# Shaping a nanobody against a DUF2203 protein

The starting design is a 120-residue nanobody that lies across the helices of its target, a DUF2203 domain-containing protein from an unclassified Chloroflexota bacterium. All structures and binding outcomes here are computer predictions rather than measurements.

Target: MRPRTFTLDEASSLLPRLSELLLQTQECKLRHDQHQDQIAEYTRRMSSNGDILERDLNETRQELAKAAAELSSLVEKVQEMGCELKDIDQGLIDFRAEREGREVYLCWKLGEPDIRWWHDLESGFAGRQPLE

Starting binder: QVQLQESGGGLVQPGGSLRLSCAASGSIFFLSLMGWYRQDPGKGRELVALITSSGKTAYAGSVKGRFTISRDNAKNTVYLEMSSLKPEDTAVYYCNAEGLTRSGGFGAFWGQGTQVTVSS

Backbone model:
Amino acid sequence: MRPRTFTLDEASSLLPRLSELLLQTQECKLRHDQHQDQIAEYTRRMSSNGDILERDLNETRQELAKAAAELSSLVEKVQEMGCELKDIDQGLIDFRAEREGREVYLCWKLGEPDIRWWHDLESGFAGRQPLE
Amino acid sequence: QVQLQESGGGLVQPGGSLRLSCAASGSIFFLSLMGWYRQDPGKGRELVALITSSGKTAYAGSVKGRFTISRDNAKNTVYLEMSSLKPEDTAVYYCNAEGLTRSGGFGAFWGQGTQVTVSS
Repeated sequence: MRPRTFTLDEASSLLPRLSELLLQTQECKLRHDQHQDQIAEYTRRMSSNGDILERDLNETRQELAKAAAELSSLVEKVQEMGCELKDIDQGLIDFRAEREGREVYLCWKLGEPDIRWWHDLESGFAGRQPLE
Repeated sequence: QVQLQESGGGLVQPGGSLRLSCAASGSIFFLSLMGWYRQDPGKGRELVALITSSGKTAYAGSVKGRFTISRDNAKNTVYLEMSSLKPEDTAVYYCNAEGLTRSGGFGAFWGQGTQVTVSS
């Protein structure tokens, strides 16, 4: 796999589309997580109380599978843009770039107006530094 | 393809403690519903504990207060801390994962199991 390297301008040009896509991805993940939490609760109730919830469980599994398929498609669309989706809930995107002769990530979080941060390949969001 | 590998089982005295681990590969682990189930010979698998991608936990009544499920998404690993173990906890313990795979599919997967024996 060859990761694409971005200039700041190239990465910045993608932010409007990434913002739309990430909002859809987050909405889908919320539905995914709601269904998954419900499955866990149904499973607990069936196990602990002998509740008969198999129809509800099966229906919820079907909705989870739909949400998971949508998530797969949305993540694939982000990956096709050449950037790396690091965290769906926080909306964290890294763009592989070159800075002062070495590979780094340009770091952007959904909601930030532009790309103002970078970090080395190993430090992640918490270690990000201003571009200046 | 998802692979799950359990470890940490063994023989322990009543009242003792064990920590089970399950290392996962091939899944998008942080999105997966992870669980521990157990099985006596001749019986079906029964729920022990679940942990969702959002971190919500659920426990079977028989283990509530004694067992703790947790996950470490950086290591793609789920744990079961077992304390105050009783002879009735003796079983093969199976790790279960349900969720999105790296190939883009959705499925449920099981490990091979690890034996826990609580014997006086």

Numbering is sequential along each chain, not by antibody convention. The binder's CDR1 touches target Lys29, Gln36, Leu71 and Ile88. CDR2 hydrogen-bonds to target Asp33, Gln36 and Asp37, while CDR3 follows the helical stretch from target Arg61 to Ser72. Each round mutates the working design, the best binder so far, and is compared with it.

## Round 1

Q: How does E98K+L100R rate as a change to binding?

A: Very harmful, most likely. In CDR3, Glu98 forms a salt bridge with target Arg61, and Leu100 packs against target Ala68 and Ser72. The variant has no reliable pose. Lysine may repel the arginine, and a charge may suit the alanine surface poorly.

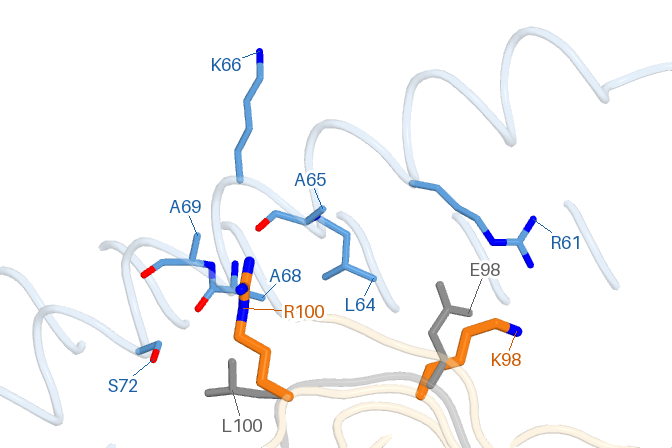
L100R+E98K overlaid on the earlier pose near target Arg61, Ala68 and Ser72, with old side chains gray, new ones orange and target residues blue. Dashes in these pictures mark polar contacts in a single prediction; the description keeps to bonds found in a majority of the models.

## Round 2

Q: Is L31R+S32W+T52I a stronger or weaker candidate?

A: Much weaker, the prediction says. In CDR1, Arg31 gives up leucine's packing on target Lys29 and Leu71, and Trp32, like serine, only brushes target Gln36. In CDR2, Ile52 still packs but lacks threonine's hydroxyl, and both it and binder Ser54 lose hydrogen bonds to target Asp37.

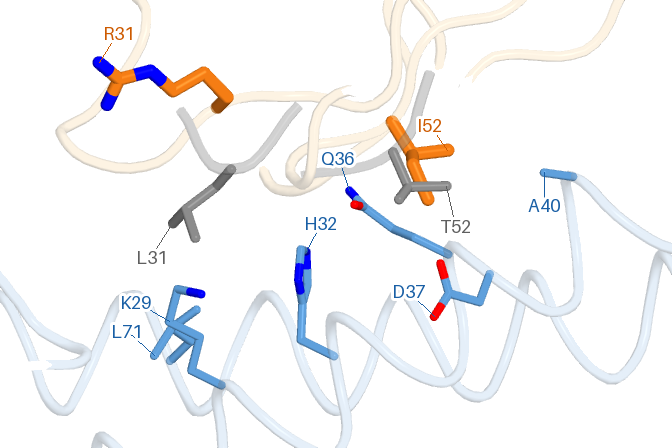
T52I and L31R beside target Lys29, Gln36, Asp37 and Leu71.

## Round 3

Q: Is S53N+E98L worth keeping?

A: Yes, predicted binding improves, and this becomes the working design. Asn53 in CDR2 keeps serine's hydrogen bond to target Asp33 and its backbone bond to Gln36, but drops the side-chain bond to Gln36. Leu98 surrenders the salt bridge and merely grazes the target.

Binder Leu33 gains packing on target Ile39, and Ala58 on Ala40 and Thr43, while binder Phe30 and Leu47 lose contacts. This resettling may help, but neither mutation can be credited alone.

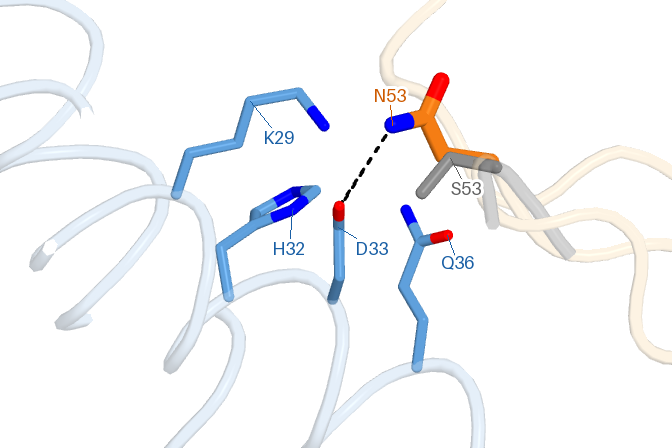
S53N beside target Asp33 and Gln36.

## Round 4

Q: How does K56R rate?

A: Neutral, most likely, and it is not adopted. Lys56 in CDR2 now packs and forms a salt bridge with target Asp37. Arginine keeps the positive charge and the packing, though no bridge appears here.

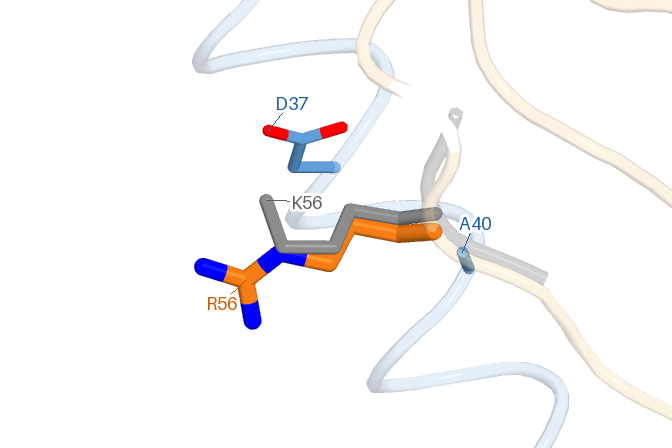
K56R beside target Asp37 and Ala40.

## Round 5

Q: Would L31A+L33G+T52N make a stronger or weaker binder?

A: Far weaker, by prediction, with no trustworthy pose. Shrinking the CDR1 leucines removes side chains that pack on target Lys29, Gln36 and Ile39. Asparagine may also have the wrong reach to replace binder Thr52's bond to target Asp37.

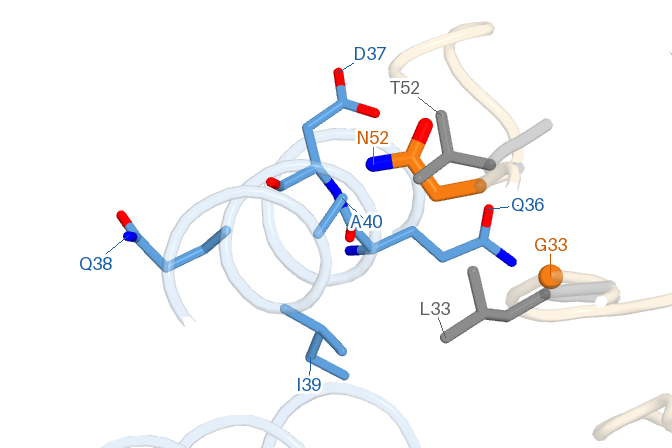
T52N and L33G overlaid on the earlier pose near target Gln36, Asp37 and Ile39.

## Round 6

Q: Does S32L+T52I+L100S deserve a place?

A: No, predicted binding falls steeply and the pose is unresolved. Leu32 adds bulk where serine skims target Gln36, Ile52 removes the hydroxyl that bonds to target Asp37, and Ser100 offers less surface to target Ala68 and Ser72. Any could contribute.

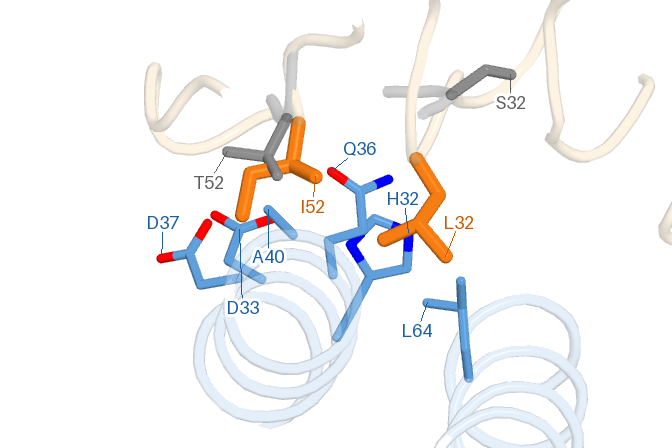
T52I and S32L overlaid on the earlier pose near target His32, Gln36 and Asp37.

## Round 7

Q: How does S32V rate on its own?

A: Severely harmful, most likely, leaving no dependable pose. Binder Ser32's faint contact with target Gln36 does not explain this. Perhaps the loop needs a small polar residue here, which would fit the earlier tryptophan and leucine variants too.

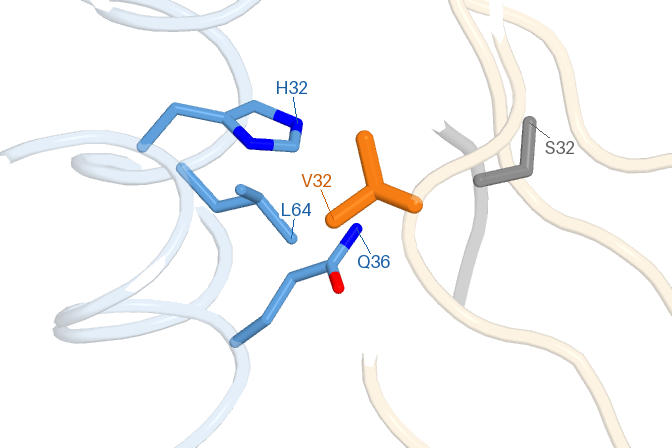
S32V overlaid on the earlier pose near target His32, Gln36 and Leu64.

## Round 8

Q: Is K56R+F106I a stronger or weaker candidate?

A: Much weaker, in the model. Arg56 retains the salt bridge to target Asp37. In CDR3, Phe106 covers target Leu64, Ala65 and Ala68, whereas isoleucine reaches only Ala68. With K56R neutral alone, losing the ring is the likelier cause.

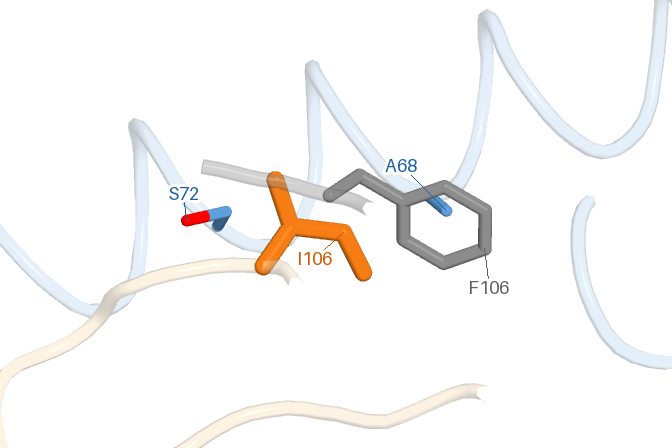
F106I near target Ala68 and Ser72, with the old binder overlaid on the new pose.

## Round 9

Q: Is T52I+L98K worth adopting?

A: No, expected binding drops sharply, and no convincing pose emerges. Ile52 again cannot hydrogen-bond to target Asp37. Lys98 puts a positive charge where leucine grazes target Arg61 and Leu64, possibly adding repulsion.

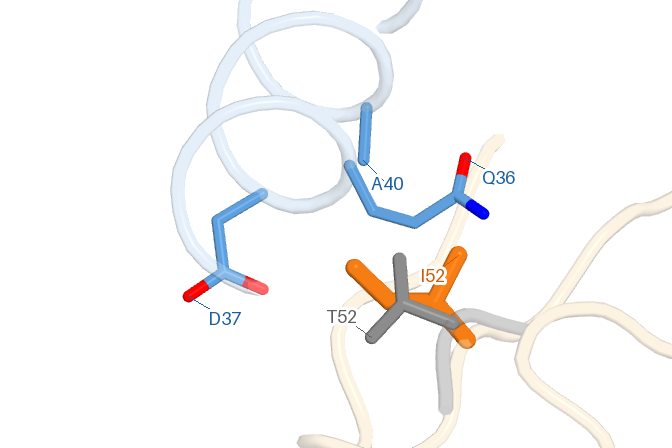
T52I beside target Gln36, Asp37 and Ala40.

## Round 10

Q: How does F106I rate alone?

A: Harmful, most likely. Ile106 packs on target Leu64 and Ala65 but loses Ala68, and new packing between binder Leu50 and target Ala40 does not compensate. A broad ring seems to cover this helix face better than a branched chain.

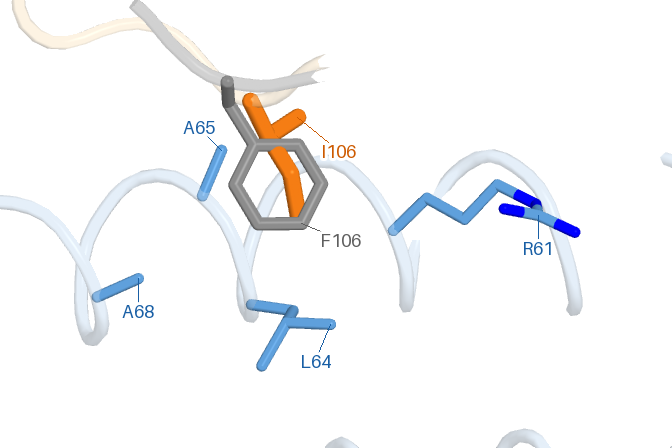
F106I beside target Leu64, Ala65 and Ala68.

## Round 11

Q: Would I28E+T52N+A58V bind more strongly or more weakly?

A: Far more weakly, the model suggests, with no settled pose. Ile28 in CDR1 has no steady contact to lose. Asn52 alters the partner of target Asp37, and valine may be crowded where Ala58 in CDR2 meets target Ala40 and Thr43.

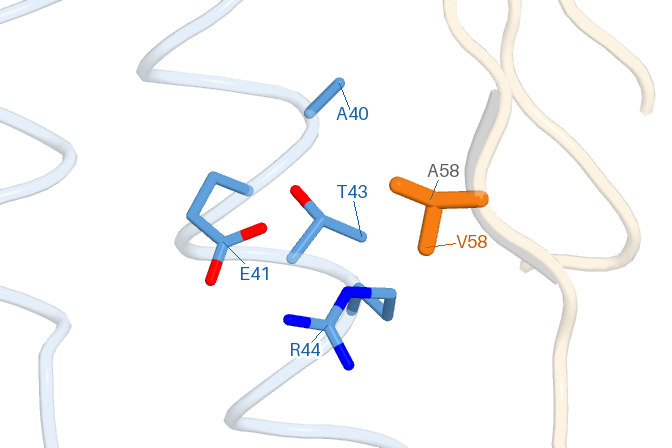
A58V overlaid on the earlier pose near target Ala40, Thr43 and Arg44.

## Round 12

Q: Should N53Y+F106I be kept?

A: No, predicted binding declines greatly. Tyr53 keeps the backbone bond to target Gln36 but loses asparagine's bond to Asp33. Ile106 slides off target Leu64 to pack on Ala65, Ala68 and Ala69. The drop exceeds that of F106I alone, suggesting tyrosine adds a cost.

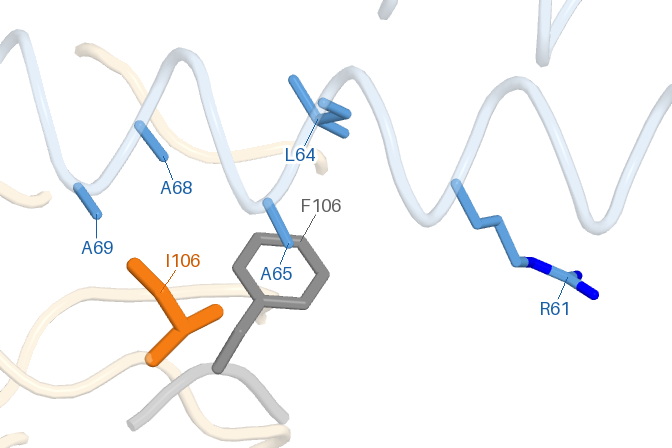
F106I beside target Leu64, Ala65, Ala68 and Ala69.

## Round 13

Q: How does L33K+L50N+L100V rate?

A: Very harmful, most likely, and the pose is indeterminate. Lysine brings charge where Leu33 packs on target Gln36 and Ile39. Asparagine makes the CDR2 contact with target Thr43 polar, and valine shortens the reach toward target Ala68 and Ser72. Weakened hydrophobic packing is a plausible cause.

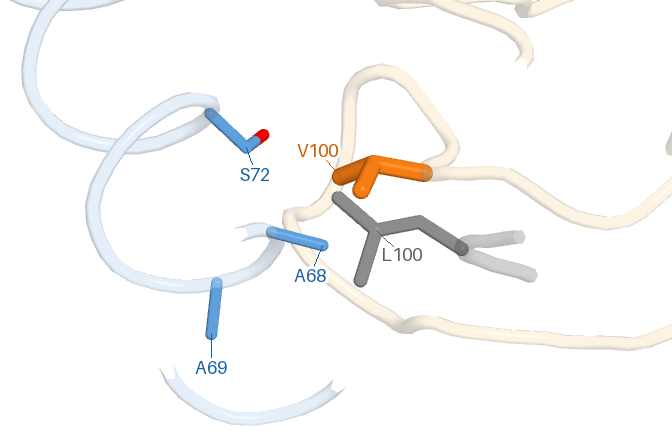
L100V overlaid on the earlier pose near target Ala68, Ala69 and Ser72.

## Round 14

Q: Is I28T+L100D a stronger or weaker candidate?

A: Weaker, by prediction. Thr28, like isoleucine, makes no lasting contact. Asp100 keeps leucine's contacts with target Ala68 and Ser72 and adds a hydrogen bond to Ser72. That bond may not repay the cost of partly burying a charge.

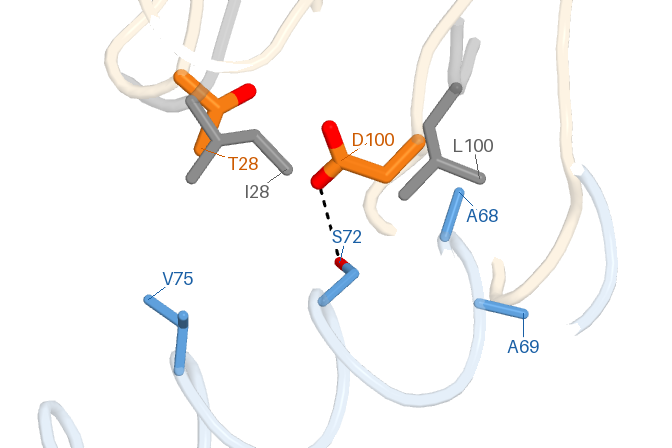
L100D+I28T, with target Ala68, Ser72 and Val75.

## Round 15

Q: Is F29L worth keeping?

A: Yes, predicted binding improves, making this the working design. Phe29 in CDR1 has no steady contact, but the pose shifts and leucine packs on target Val75, Leu85, Lys86 and Ile88, a largely hydrophobic patch spanning helix, strand and loop. Binder Phe30 also settles against target Lys29, His32 and Leu71.

These gains appear to outweigh the loss of binder Leu31's backbone bond and some packing by Leu33 and Leu100.

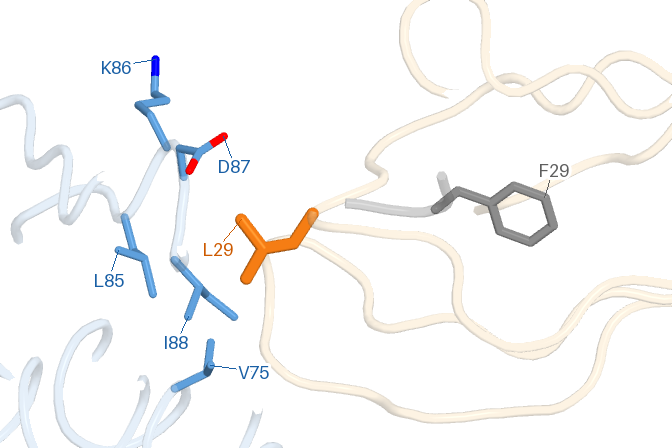
F29L near target Val75, Leu85, Lys86 and Ile88, with the old binder overlaid on the new pose.

## Round 16

Q: How does L33I+R102L rate?

A: Neutral, most likely, so the working design stays. Ile33 keeps leucine's backbone bond to target Gln36 and adds packing on Gln36 and Ile39. In CDR3, Leu102 preserves arginine's bond to target Gln79, which runs through the backbone and needs no particular side chain.

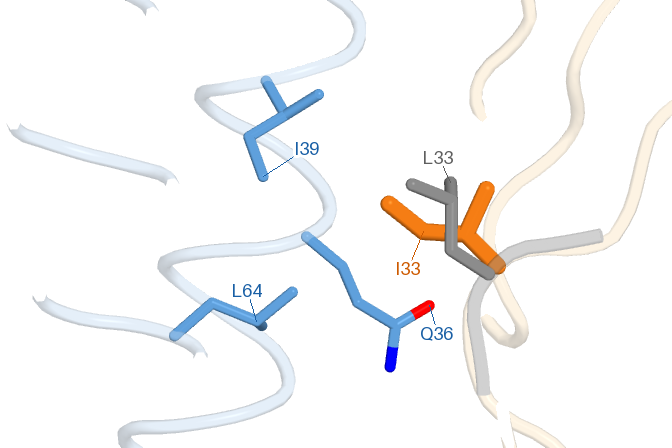
L33I beside target Gln36, Ile39 and Leu64.

## Round 17

Q: Would T52S+N53S+F106Y be a stronger or weaker binder?

A: Stronger, the model predicts, and all three are kept. Ser52 preserves threonine's hydroxyl bond to target Asp37. Ser53, the starting residue, trades asparagine's bond to target Asp33 for a side-chain bond to Gln36. Tyr106 retains ring packing on target His32 and Ala68 and adds a hydrogen bond to His32.

Binder Leu33 regains target Ile39, while binder Ser32 loses the contacts it has by now with target His32 and Gln36. No mutation's share is isolated.

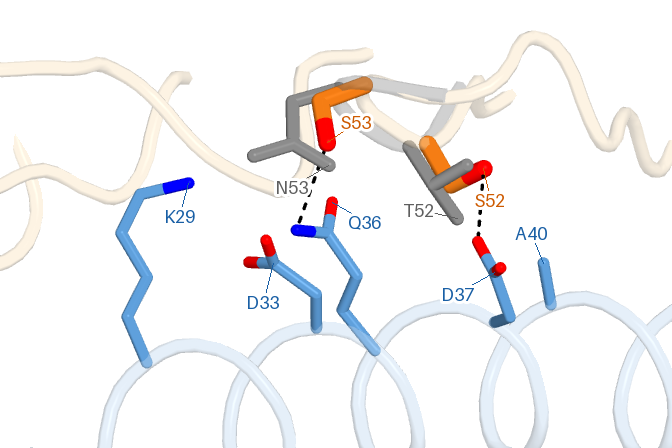
T52S and N53S beside target Asp33, Gln36 and Asp37.

## What this target wants

The best design overall carries F29L+T52S+E98L+F106Y. It has a confidently modelled interface and is predicted to bind far better than the start.

Final binder: QVQLQESGGGLVQPGGSLRLSCAASGSILFLSLMGWYRQDPGKGRELVALISSSGKTAYAGSVKGRFTISRDNAKNTVYLEMSSLKPEDTAVYYCNALGLTRSGGYGAFWGQGTQVTVSS

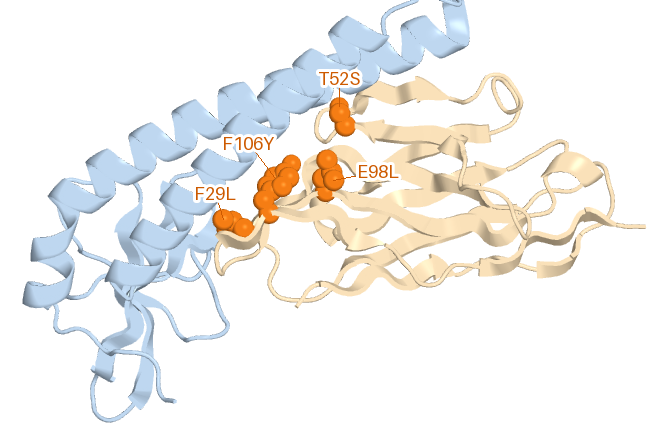
The final complex, with the target pale blue, the binder pale orange and side chains differing from the start as orange spheres.

The predictions favor hydrophobic side chains in CDR1: Leu29 on the target's Val75, Leu85 and Ile88 patch, Phe30 against target His32 and Leu71, and leucine or isoleucine at 33 against target Ile39. In CDR2 they favor small hydrogen-bonding residues at 52 to 54 facing target Gln36 and Asp37, with lysine or arginine at 56. Binder Leu50 and Ala58 pack around target Thr43.

In CDR3 they favor an aromatic ring at 106, with tyrosine able to bond to target His32, and leucine at 100 beside target Ser72. The starting salt bridge from binder position 98 appears dispensable.

The clearest changes to avoid are valine at binder position 32 and isoleucine at 106, each predicted to harm binding alone. Isoleucine or asparagine at 52, lysine at 98 and charge at 100 also look unfavorable, though they are tested only alongside other mutations.